A tyrosine sits at the center of this site on the GyrI-like small molecule binding domain-containing protein. With a second tyrosine a helical turn before it and a phenylalanine a turn after, it forms an aromatic ridge bordered by lysines and arginines. The starting design was a 64-residue minibinder that faced this ridge with two helices. All structures and binding effects were predicted by computation, and none was measured.

Target sequence: MEPEPHHTRKGASVMTQPAGFAPVLFKARKDPEIVEVPDTWCLTLSGVGAPESPAFQQAVEALYGLAYTLKFQQKAAGQDFKVPPLEGLWWSEPPEAFARTPREEWRWQLLIRMPEGITAEQVAATRGQAAAKKKNPRILDVAFERFAGGTAAQVLHVGPFSEEGPVIEQLHAFIAAQGYRLRGRHHEVYLSDFRRTPPEKLKTILRQPVEPAT

Starting binder: MVELSKEDLIEIELIKEEIREFQEKVKNGTATEKDVEDFNLFMFGTRQAFKILPDEEFLSLLYQ

In silico complex, binder last:
């Protein structure tokens, strides 16, 4: 058994009911940084269109409807958790054309992370019950999948989505300076409820998966 | 009139517990801005989980 000189007393190691998530998932600084993002199970739903579009809004509604149903099932079983922030991956076809792509053609995958203990069987049963009760038919399209993490660069953006450009440029310059290159898709973590939060107060983690530049 | 399952009724009681906990924070002056944001998202999510209910029936079940 190694001595644990670097283990904090592991406030996290006092065993209670672990319903949380690794803090790195939902924290960022205003200065760019490199982080290691863990894999987690996620509820996901993909689509095409502007964030203002009905397709996008219906996807958000379906994800939250399923997530909160699962939360209350878990709470009833003594395994409550807090539903984490919405996240989104964004890209275009072709990927290099994103800046020139009309917003109605933007592709997205929205996701809500689920804690360990929620199973594929549980999710499937819950989707079926929602369909049978006609609560929200878009729930049937929600996938439950292991969402890969890995090395990423990230920065906290405070302000309107329309002002992300310069911050993303700063992030990309940081990535190159650190010896990395872009990998995968642009990723956002919505720390604020963008349906209710004034644009100047929005908080968004801008996260870019990376790989060594060699 | 929408019939609720036993499971639905259990979930409603759990939702009411969360509402009471938040209302107590407001009453005691301990609710933070984050508590308000979390509660608003919680209400949005629970509304979606019970979309089959009309708005007035949903609110009636939760607030008295």
């Amino acid at each position: 058994m190694e001595p644990e000189p670097h283990h904090t007393r592991k406030g996290a190691s006092v065993m209670t009911q672990p319903a949380g998530f690794a803090p790195v998932l939902f924290k960022a600084r205003k200065d760019p940084e490199i982080v290691e993002v863990p894999d987690t199970w996620c509820l996901t739903l993909s689509g095409v269109g502007a964030p203002e579009s009905p397709a996008f809004q219906q996807a958000v509604e379906a994800l939250y409807g399923l997530a909160y149903t699962l939360k209350f099932q878990q709470k009833a079983a003594g395994q409550d958790f807090k539903v984490p922030p919405l996240e989104g991956l964004w890209w275009s076809e072709p990927p290099e054309a994103f800046a020139r792509t009309p917003r109605e053609e933007w592709r997205w995958q929205l996701l809500i992370r689920m804690p360990e203990g929620i199973t594929a069987e549980q999710v499937a049963a819950t989707r079926g019950q929602a369909a049978a009760k006609k609560k929200n038919p878009r729930i049937l399209d929600v996938a439950f999948e292991r969402f890969a993490g890995g090395t990423a660069a990230q920065v906290l953006h405070v302000g309107p989505f329309s002002e992300e450009g310069p911050v993303i440029e700063q992030l990309h310059a940081f990535i190159a300076a650190q010896g990395y290159r872009l990998r995968g898709r642009h990723h956002e973590v919505y720390l604020s409820d963008f349906r209710r939060t004034p644009p100047e107060k929005l908080k968004t983690i801008l996260r870019q998966p990376v790989e060594p530049a060699t | 009139m929408v019939e609720l399952s036993k499971e639905d009724l259990i979930e409603i009681e759990l939702i009411k517990e969360e509402i009471r906990e938040f209302q107590e924070k407001v009453k005691n002056g301990t609710a933070t801005e984050k508590d308000v944001e979390d509660f608003n998202l919680f209400m949005f999510g629970t509304r979606q989980a019970f979309k089959i209910l009309p708005d007035e029936e949903f609110l009636s079940l939760l607030y008295q």

At the outset, binder helix 2 laid L41, F42 and F44 along the ridge of target Y64, Y68 and F72. Helix 1 covered F72 with E11, L14 and I15, while its D8 and E18 formed salt bridges to target lysines. This design served as the first lead.

## Candidate 1: G45F, K51E

Under G45F and K51E, predicted affinity moved sharply downward. Binder G45 in helix 2 had grazed target Y64, G65 and Y68, and loop residue K51 had paired with target E61. The variant could not be placed reliably. A phenyl ring may have crowded the ridge, and glutamate may have repelled E61, but the two effects could not be separated.

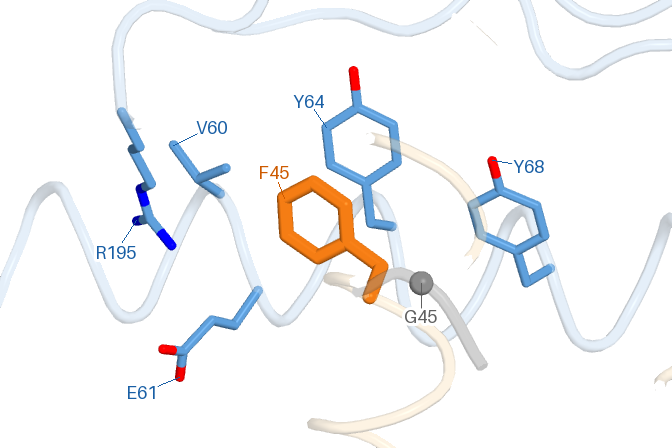
G45F near target Y64, Y68 and R195, with the old residue gray, the new side chain orange and target residues blue. The close-ups each come from a single predicted structure, whose polar contacts are dashed; the description keeps to bonds found in a majority of the models.

## Candidate 2: F44W, I52K

For modelled binding, F44W and I52K left the binder on par with the current lead, and neither was kept. Binder W44 met the same target residues as F44: V60, E61, Y64 and R195. In the binder loop, K52 rested against target K133 as isoleucine had. Position 44 apparently had room for a larger aromatic ring.

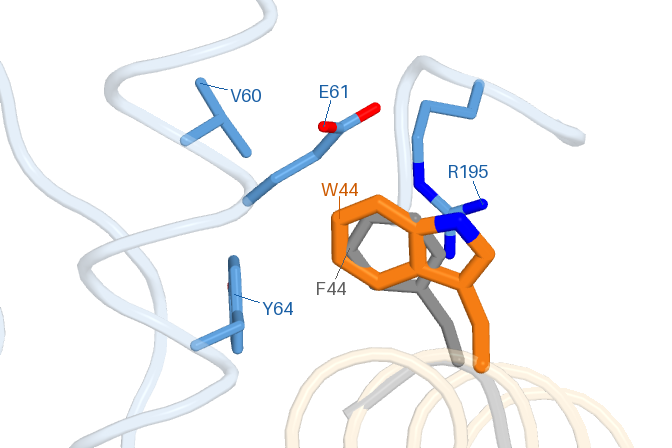
F44W among target V60, E61, Y64 and R195.

## Candidate 3: L41Q, F44D

In silico, the affinity of the L41Q, F44D variant declined steeply relative to the current lead. Both original side chains had touched target Y64 from helix 2, and no dependable complex emerged without them. Polar replacements probably stripped that tyrosine of its hydrophobic cover, with aspartate also bringing a negative charge toward target E61.

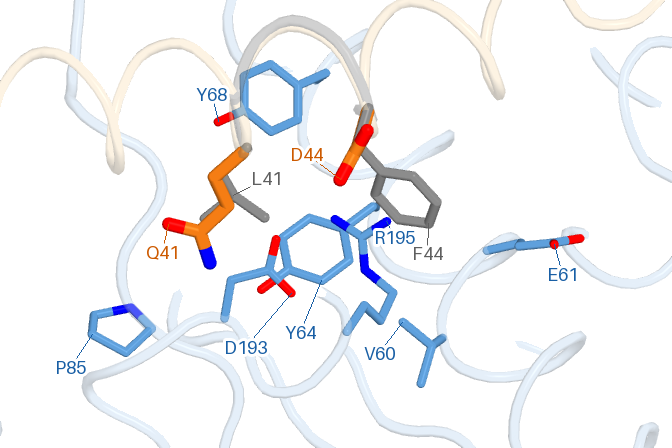
L41Q and F44D overlaid on the earlier pose, near target E61, Y64 and R195.

## Candidate 4: F44D, G45V

The computed effect of F44D and G45V on binding was strongly unfavorable. Binder F44 had occupied the patch around target V60 and Y64, with G45 close against the ridge. The variant's position was uncertain. Loss of the ring, a branched side chain in a tight space, or both could account for this.

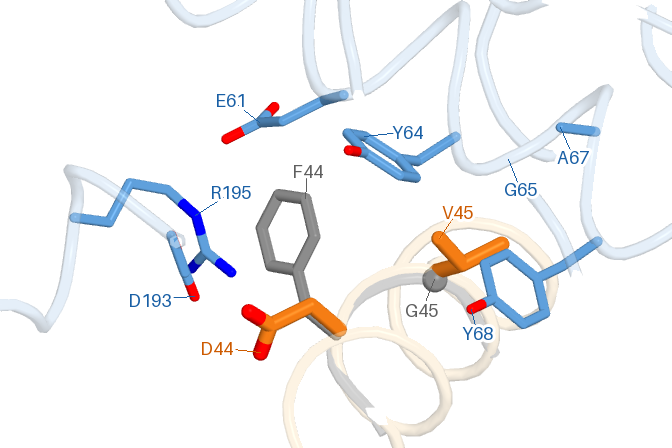
F44D and G45V overlaid on the earlier pose, near target Y64, G65 and Y68.

## Candidate 5: N40W, I52F

Under N40W and I52F, predicted affinity moved upward, and this candidate became the current lead. The partners were unchanged: binder position 40 in helix 2 lay against target R196, and loop position 52 against target K133. Aromatic rings may have covered these long, positively charged side chains better, although neither mutation was tested alone.

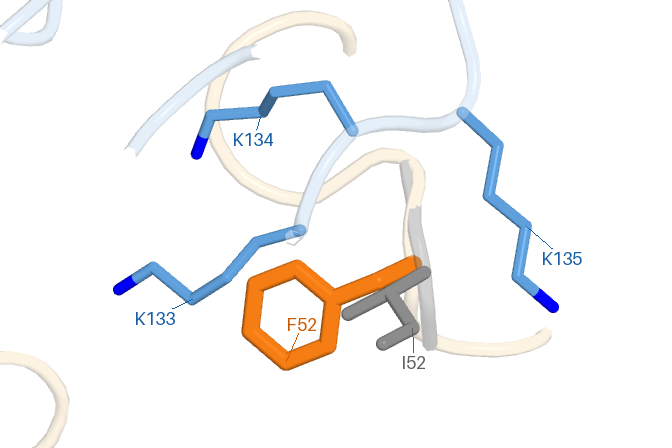
I52F beside target K133, K134 and K135.

## Candidate 6: T46I, A49D

In terms of binding the target, T46I and A49D were predicted to make the binder inferior to the current lead. On helix 2, T46 had leaned on target F72, and A49 had brushed target G65, Y68 and T69. No clear binding mode remained. Burying a carboxylate against the target helix was one plausible cost, and the bulkier isoleucine another.

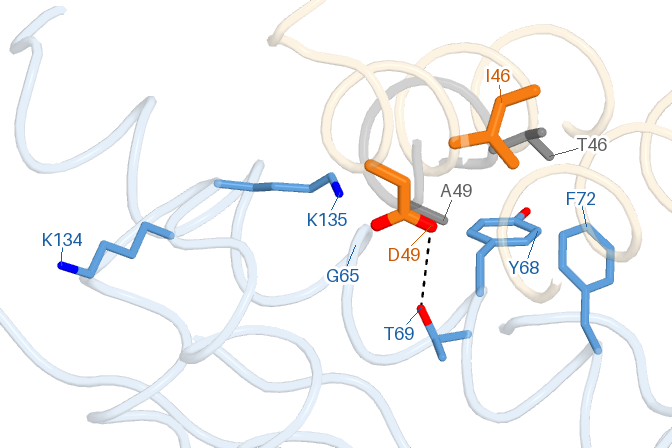
T46I and A49D near target Y68, T69 and F72.

## Candidate 7: L41K

In silico, the L41K variant's affinity fell far below that of the current lead. Binder L41 had sat against target Y64, whereas the lysine variant found no convincing placement. This single mutation suggested that position 41 needed a hydrophobic side chain, perhaps because a charged amine is costly to remove from water.

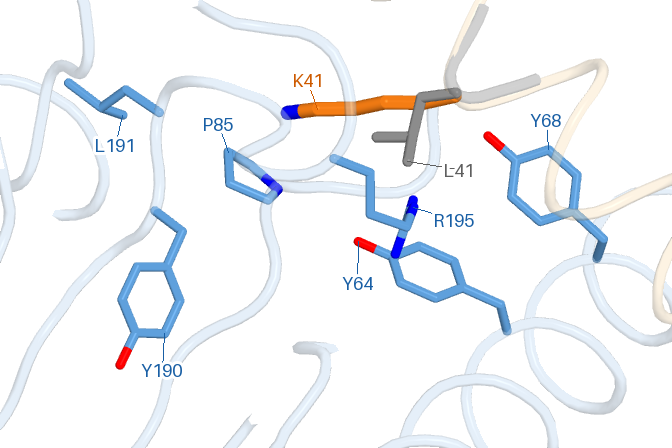
L41K overlaid on the earlier pose, near target Y64, Y68 and L191.

## Candidate 8: F42W, F50W

The predicted effect of F42W and F50W on binding was highly unfavorable. Binder F42 had nestled among target Y68, K71 and F72, while F50, farther along helix 2, had no consistent target partner. The new complex was too uncertain to interpret. Tryptophan may have overfilled the space at 42, or disturbed the binder's own fold at 50.

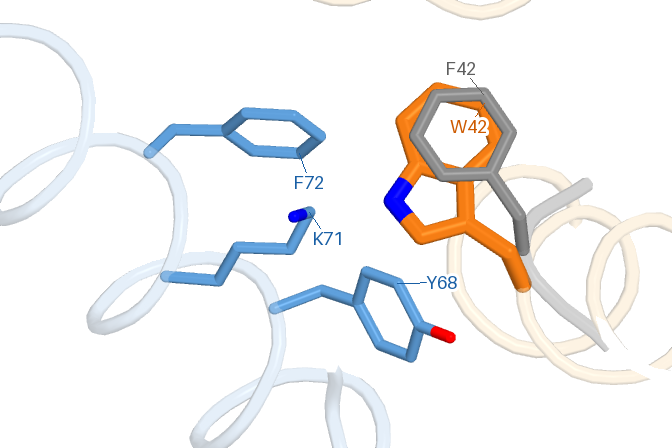
F42W overlaid on the earlier pose, among target Y68, K71 and F72.

## Candidate 9: E18K

Under E18K, computed affinity dropped sharply. Binder E18 in helix 1 had formed salt bridges with target K71 and K75, despite lying near the acidic target D80. Reversing its charge left no trustworthy pose. The two lysines seemed to matter more than any attraction a positive residue could gain from D80.

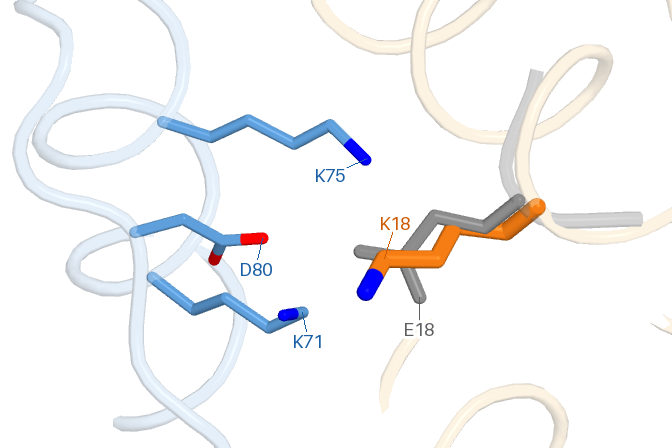
E18K overlaid on the earlier pose, near target K71, K75 and D80.

## Candidate 10: F44V, F52N

For modelled binding, F44V and F52N made the binder far inferior to the current lead. Binder F44 had reached target V60, Y64 and R195, and F52 had covered target K133. With both rings gone, the binder had no well-defined position. The shorter replacements probably could not span those surfaces.

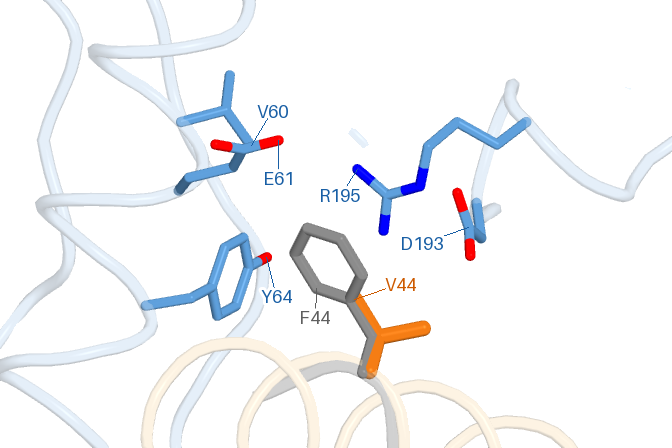
F44V overlaid on the earlier pose, near target V60, Y64 and R195.

## Candidate 11: E18Q, T46L

In silico, affinity with E18Q and T46L declined greatly relative to the current lead. Binder E18 had bridged target K71 and K75, and T46 had touched target F72; the variant's contacts could not be assigned. Glutamine keeps roughly the shape of glutamate without its charge, so lost attraction was a likely cause, though leucine might also have crowded F72.

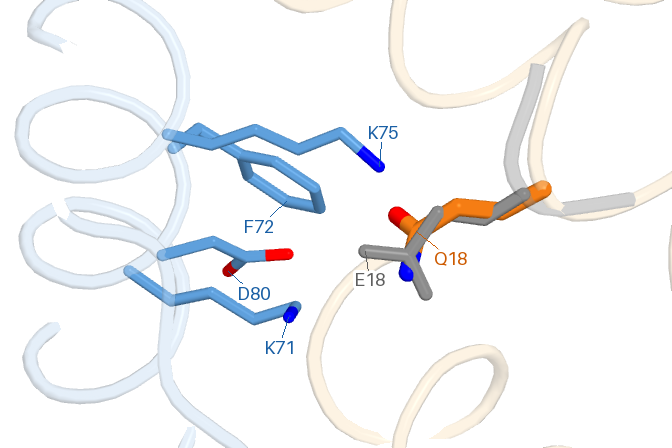
E18Q overlaid on the earlier pose, near target K71, F72 and K75.

## Candidate 12: D8N

The computed effect of D8N on binding was favorable, and the mutation was carried forward. Binder D8 in helix 1 had formed a salt bridge with target K133, whereas N8 held no lasting contact. The binder shifted, and its A49 settled onto target Y68. Giving up a peripheral salt bridge may have allowed a closer fit along the ridge.

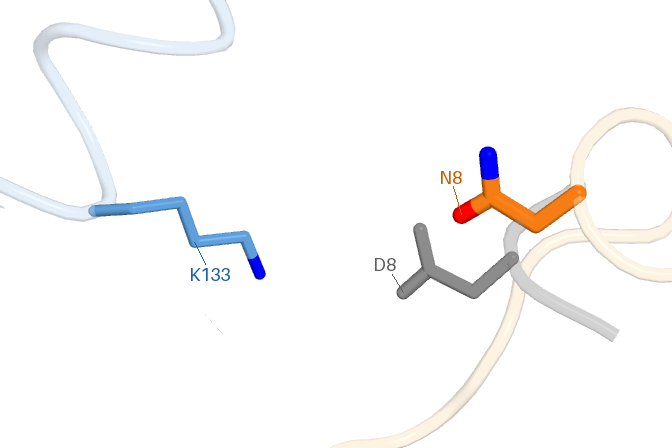
D8N beside target K133.

## Candidate 13: F42Q, G45Y

Under F42Q and G45Y, predicted affinity moved steeply downward. Binder Q42 retained target Y68 and F72 but lost K71. Where glycine had only skimmed the ridge, Y45 pressed against target E61, Y64 and Y68, with a hydrogen bond to R195 and a backbone hydrogen bond to K134.

The binder moved, gaining helix 1 contacts while its F44 lost target E61 and Y64. The added contacts apparently did not compensate for a displaced F44 and the missing ring at 42.

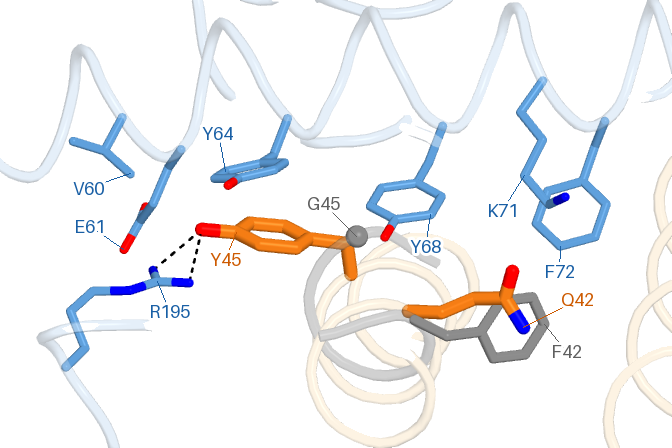
F42Q and G45Y along target Y64, Y68 and F72.

## Candidate 14: I15G, A49Q

In terms of binding, I15G and A49Q were predicted to leave the binder far behind the current lead. Binder I15 had rested on target F72, and A49 on target Y68 and T69. No reliable arrangement was found. Glycine removes a hydrophobic side chain and may have loosened helix 1, while glutamine may have been too long for alanine's space.

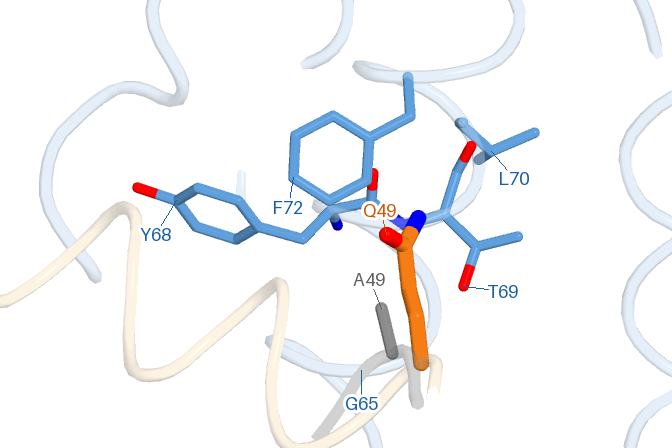
A49Q overlaid on the earlier pose, near target G65, Y68 and T69.

## Candidate 15: E33H, G45A

In silico, the affinity of the E33H, G45A variant fell far below that of the current lead. Binder E33 in helix 2 had only grazed target K201, as G45 had the ridge, yet the variant lacked a credible pose. Even a methyl group may have been too much opposite target G65, though a cost from histidine could not be excluded.

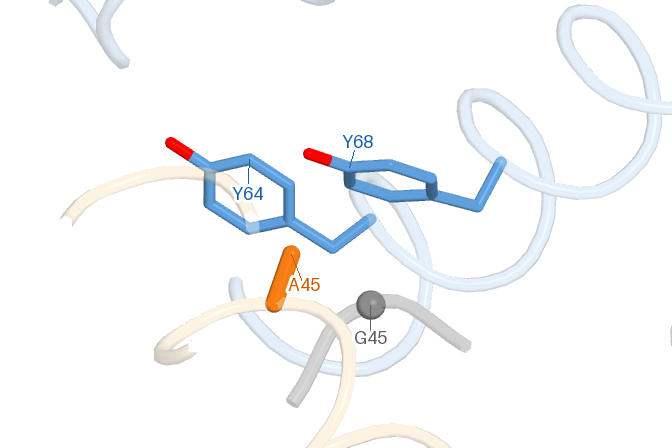
G45A beside target Y64 and Y68.

## Candidate 16: F42L, G45V

The modelled effect of F42L and G45V on binding was strongly unfavorable. Binder L42 kept target Y68 and F72 but no longer reached K71, and V45 bore on target Y64 and Y68 more fully than glycine had. The binder shifted and picked up helix 1 contacts, but its F44 again lost target Y64. As in candidate 13, bulk at 45 may have wedged this neighbor away.

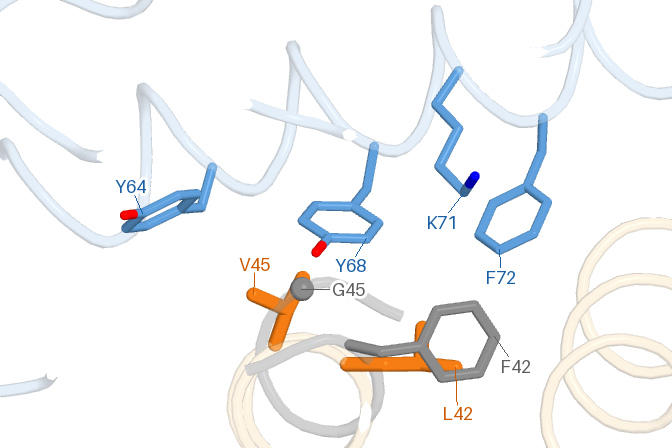
F42L and G45V along target Y64, Y68, K71 and F72.

## Candidate 17: V36I, R47L

Under V36I and R47L, predicted affinity moved sharply upward, and both mutations entered the current lead. Neither helix 2 position had held a persistent target contact. Afterward I36 still had none, and L47 only brushed target R196.

The pose changed, however: binder N8 gained hydrogen bonds to target K134 and the backbone of K133, and binder E11 formed a salt bridge with K133. Binder K34 moved clear of the like-charged target K82, while some packing on target A76 and K75 was lost. Removing an arginine near a basic surface may have helped, but local contacts did not explain the size of the gain or show which mutation caused it.

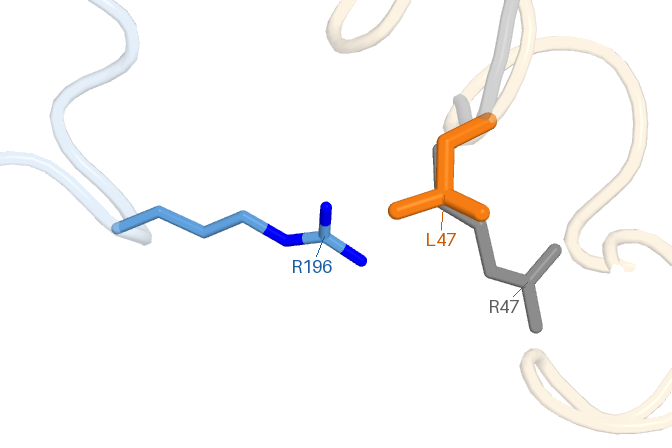
R47L near target R196, with the old binder overlaid on the new pose.

## Candidate 18: E18H, F52Q

For computed binding, E18H and F52Q made the binder far inferior to the current lead. Binder E18 had paired with target K71 and K75, and F52 had by then moved onto target K134 and K135. The variant could not be positioned with confidence. A mostly neutral histidine probably forfeited the salt bridges, while glutamine offered the lysines no aromatic face.

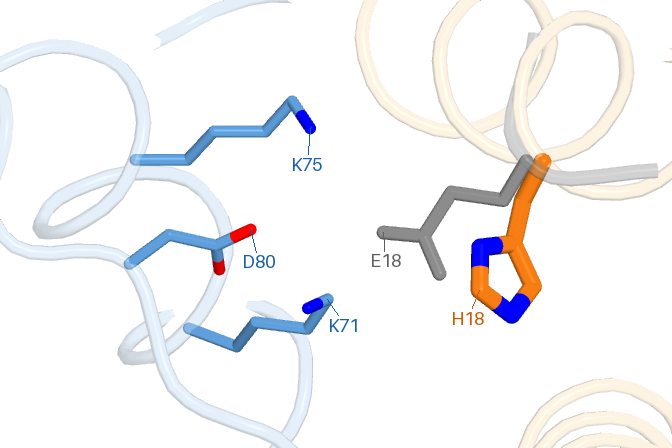
E18H overlaid on the earlier pose, near target K71, K75 and D80.

## The resulting design

Candidate 17 was the best overall, carrying D8N, V36I, N40W, R47L and I52F. Its predicted binding was far better than that of the starting design, and its interface was modelled with confidence.

Final binder: MVELSKENLIEIELIKEEIREFQEKVKNGTATEKDIEDFWLFMFGTLQAFKFLPDEEFLSLLYQ

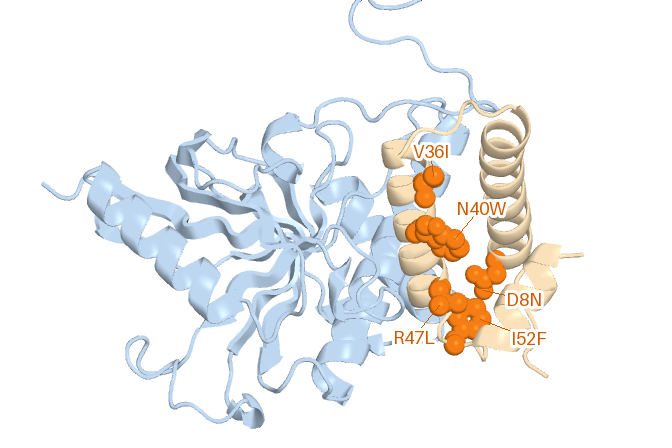
The whole final complex, with the target pale blue, the binder pale orange and side chains that differ from the start as orange spheres.

The predictions favored a closely fitted hydrophobic face on helix 2. In the final model, binder L41 met target L191 and S192, F42 and T46 met Y68, and F44 lay against Y64, D193, F194 and R195. Leucine was strongly preferred to lysine at 41. Paired mutations pointed, less directly, to phenylalanine at 42, an aromatic ring at 44, glycine at 45 and alanine at 49.

Around that face, the predictions favored side chains that complemented the target's lysines. Binder E18 supplied a negative charge for target K71 and K75, and binder E11, E37 and D38, never varied, paired with K133 and K134, with K203, and with K82, respectively. Binder F52 offered a ring to K134 and K135. Position 8 did better with neutral asparagine than with aspartate, so not every salt bridge was worth keeping.

The changes to avoid, on these predictions, were removing the negative charge at binder position 18, placing polar or charged residues at 41 and 44, replacing the phenylalanine at 42, and adding bulk at 45 or 49, where the binder lay close against the aromatic ridge.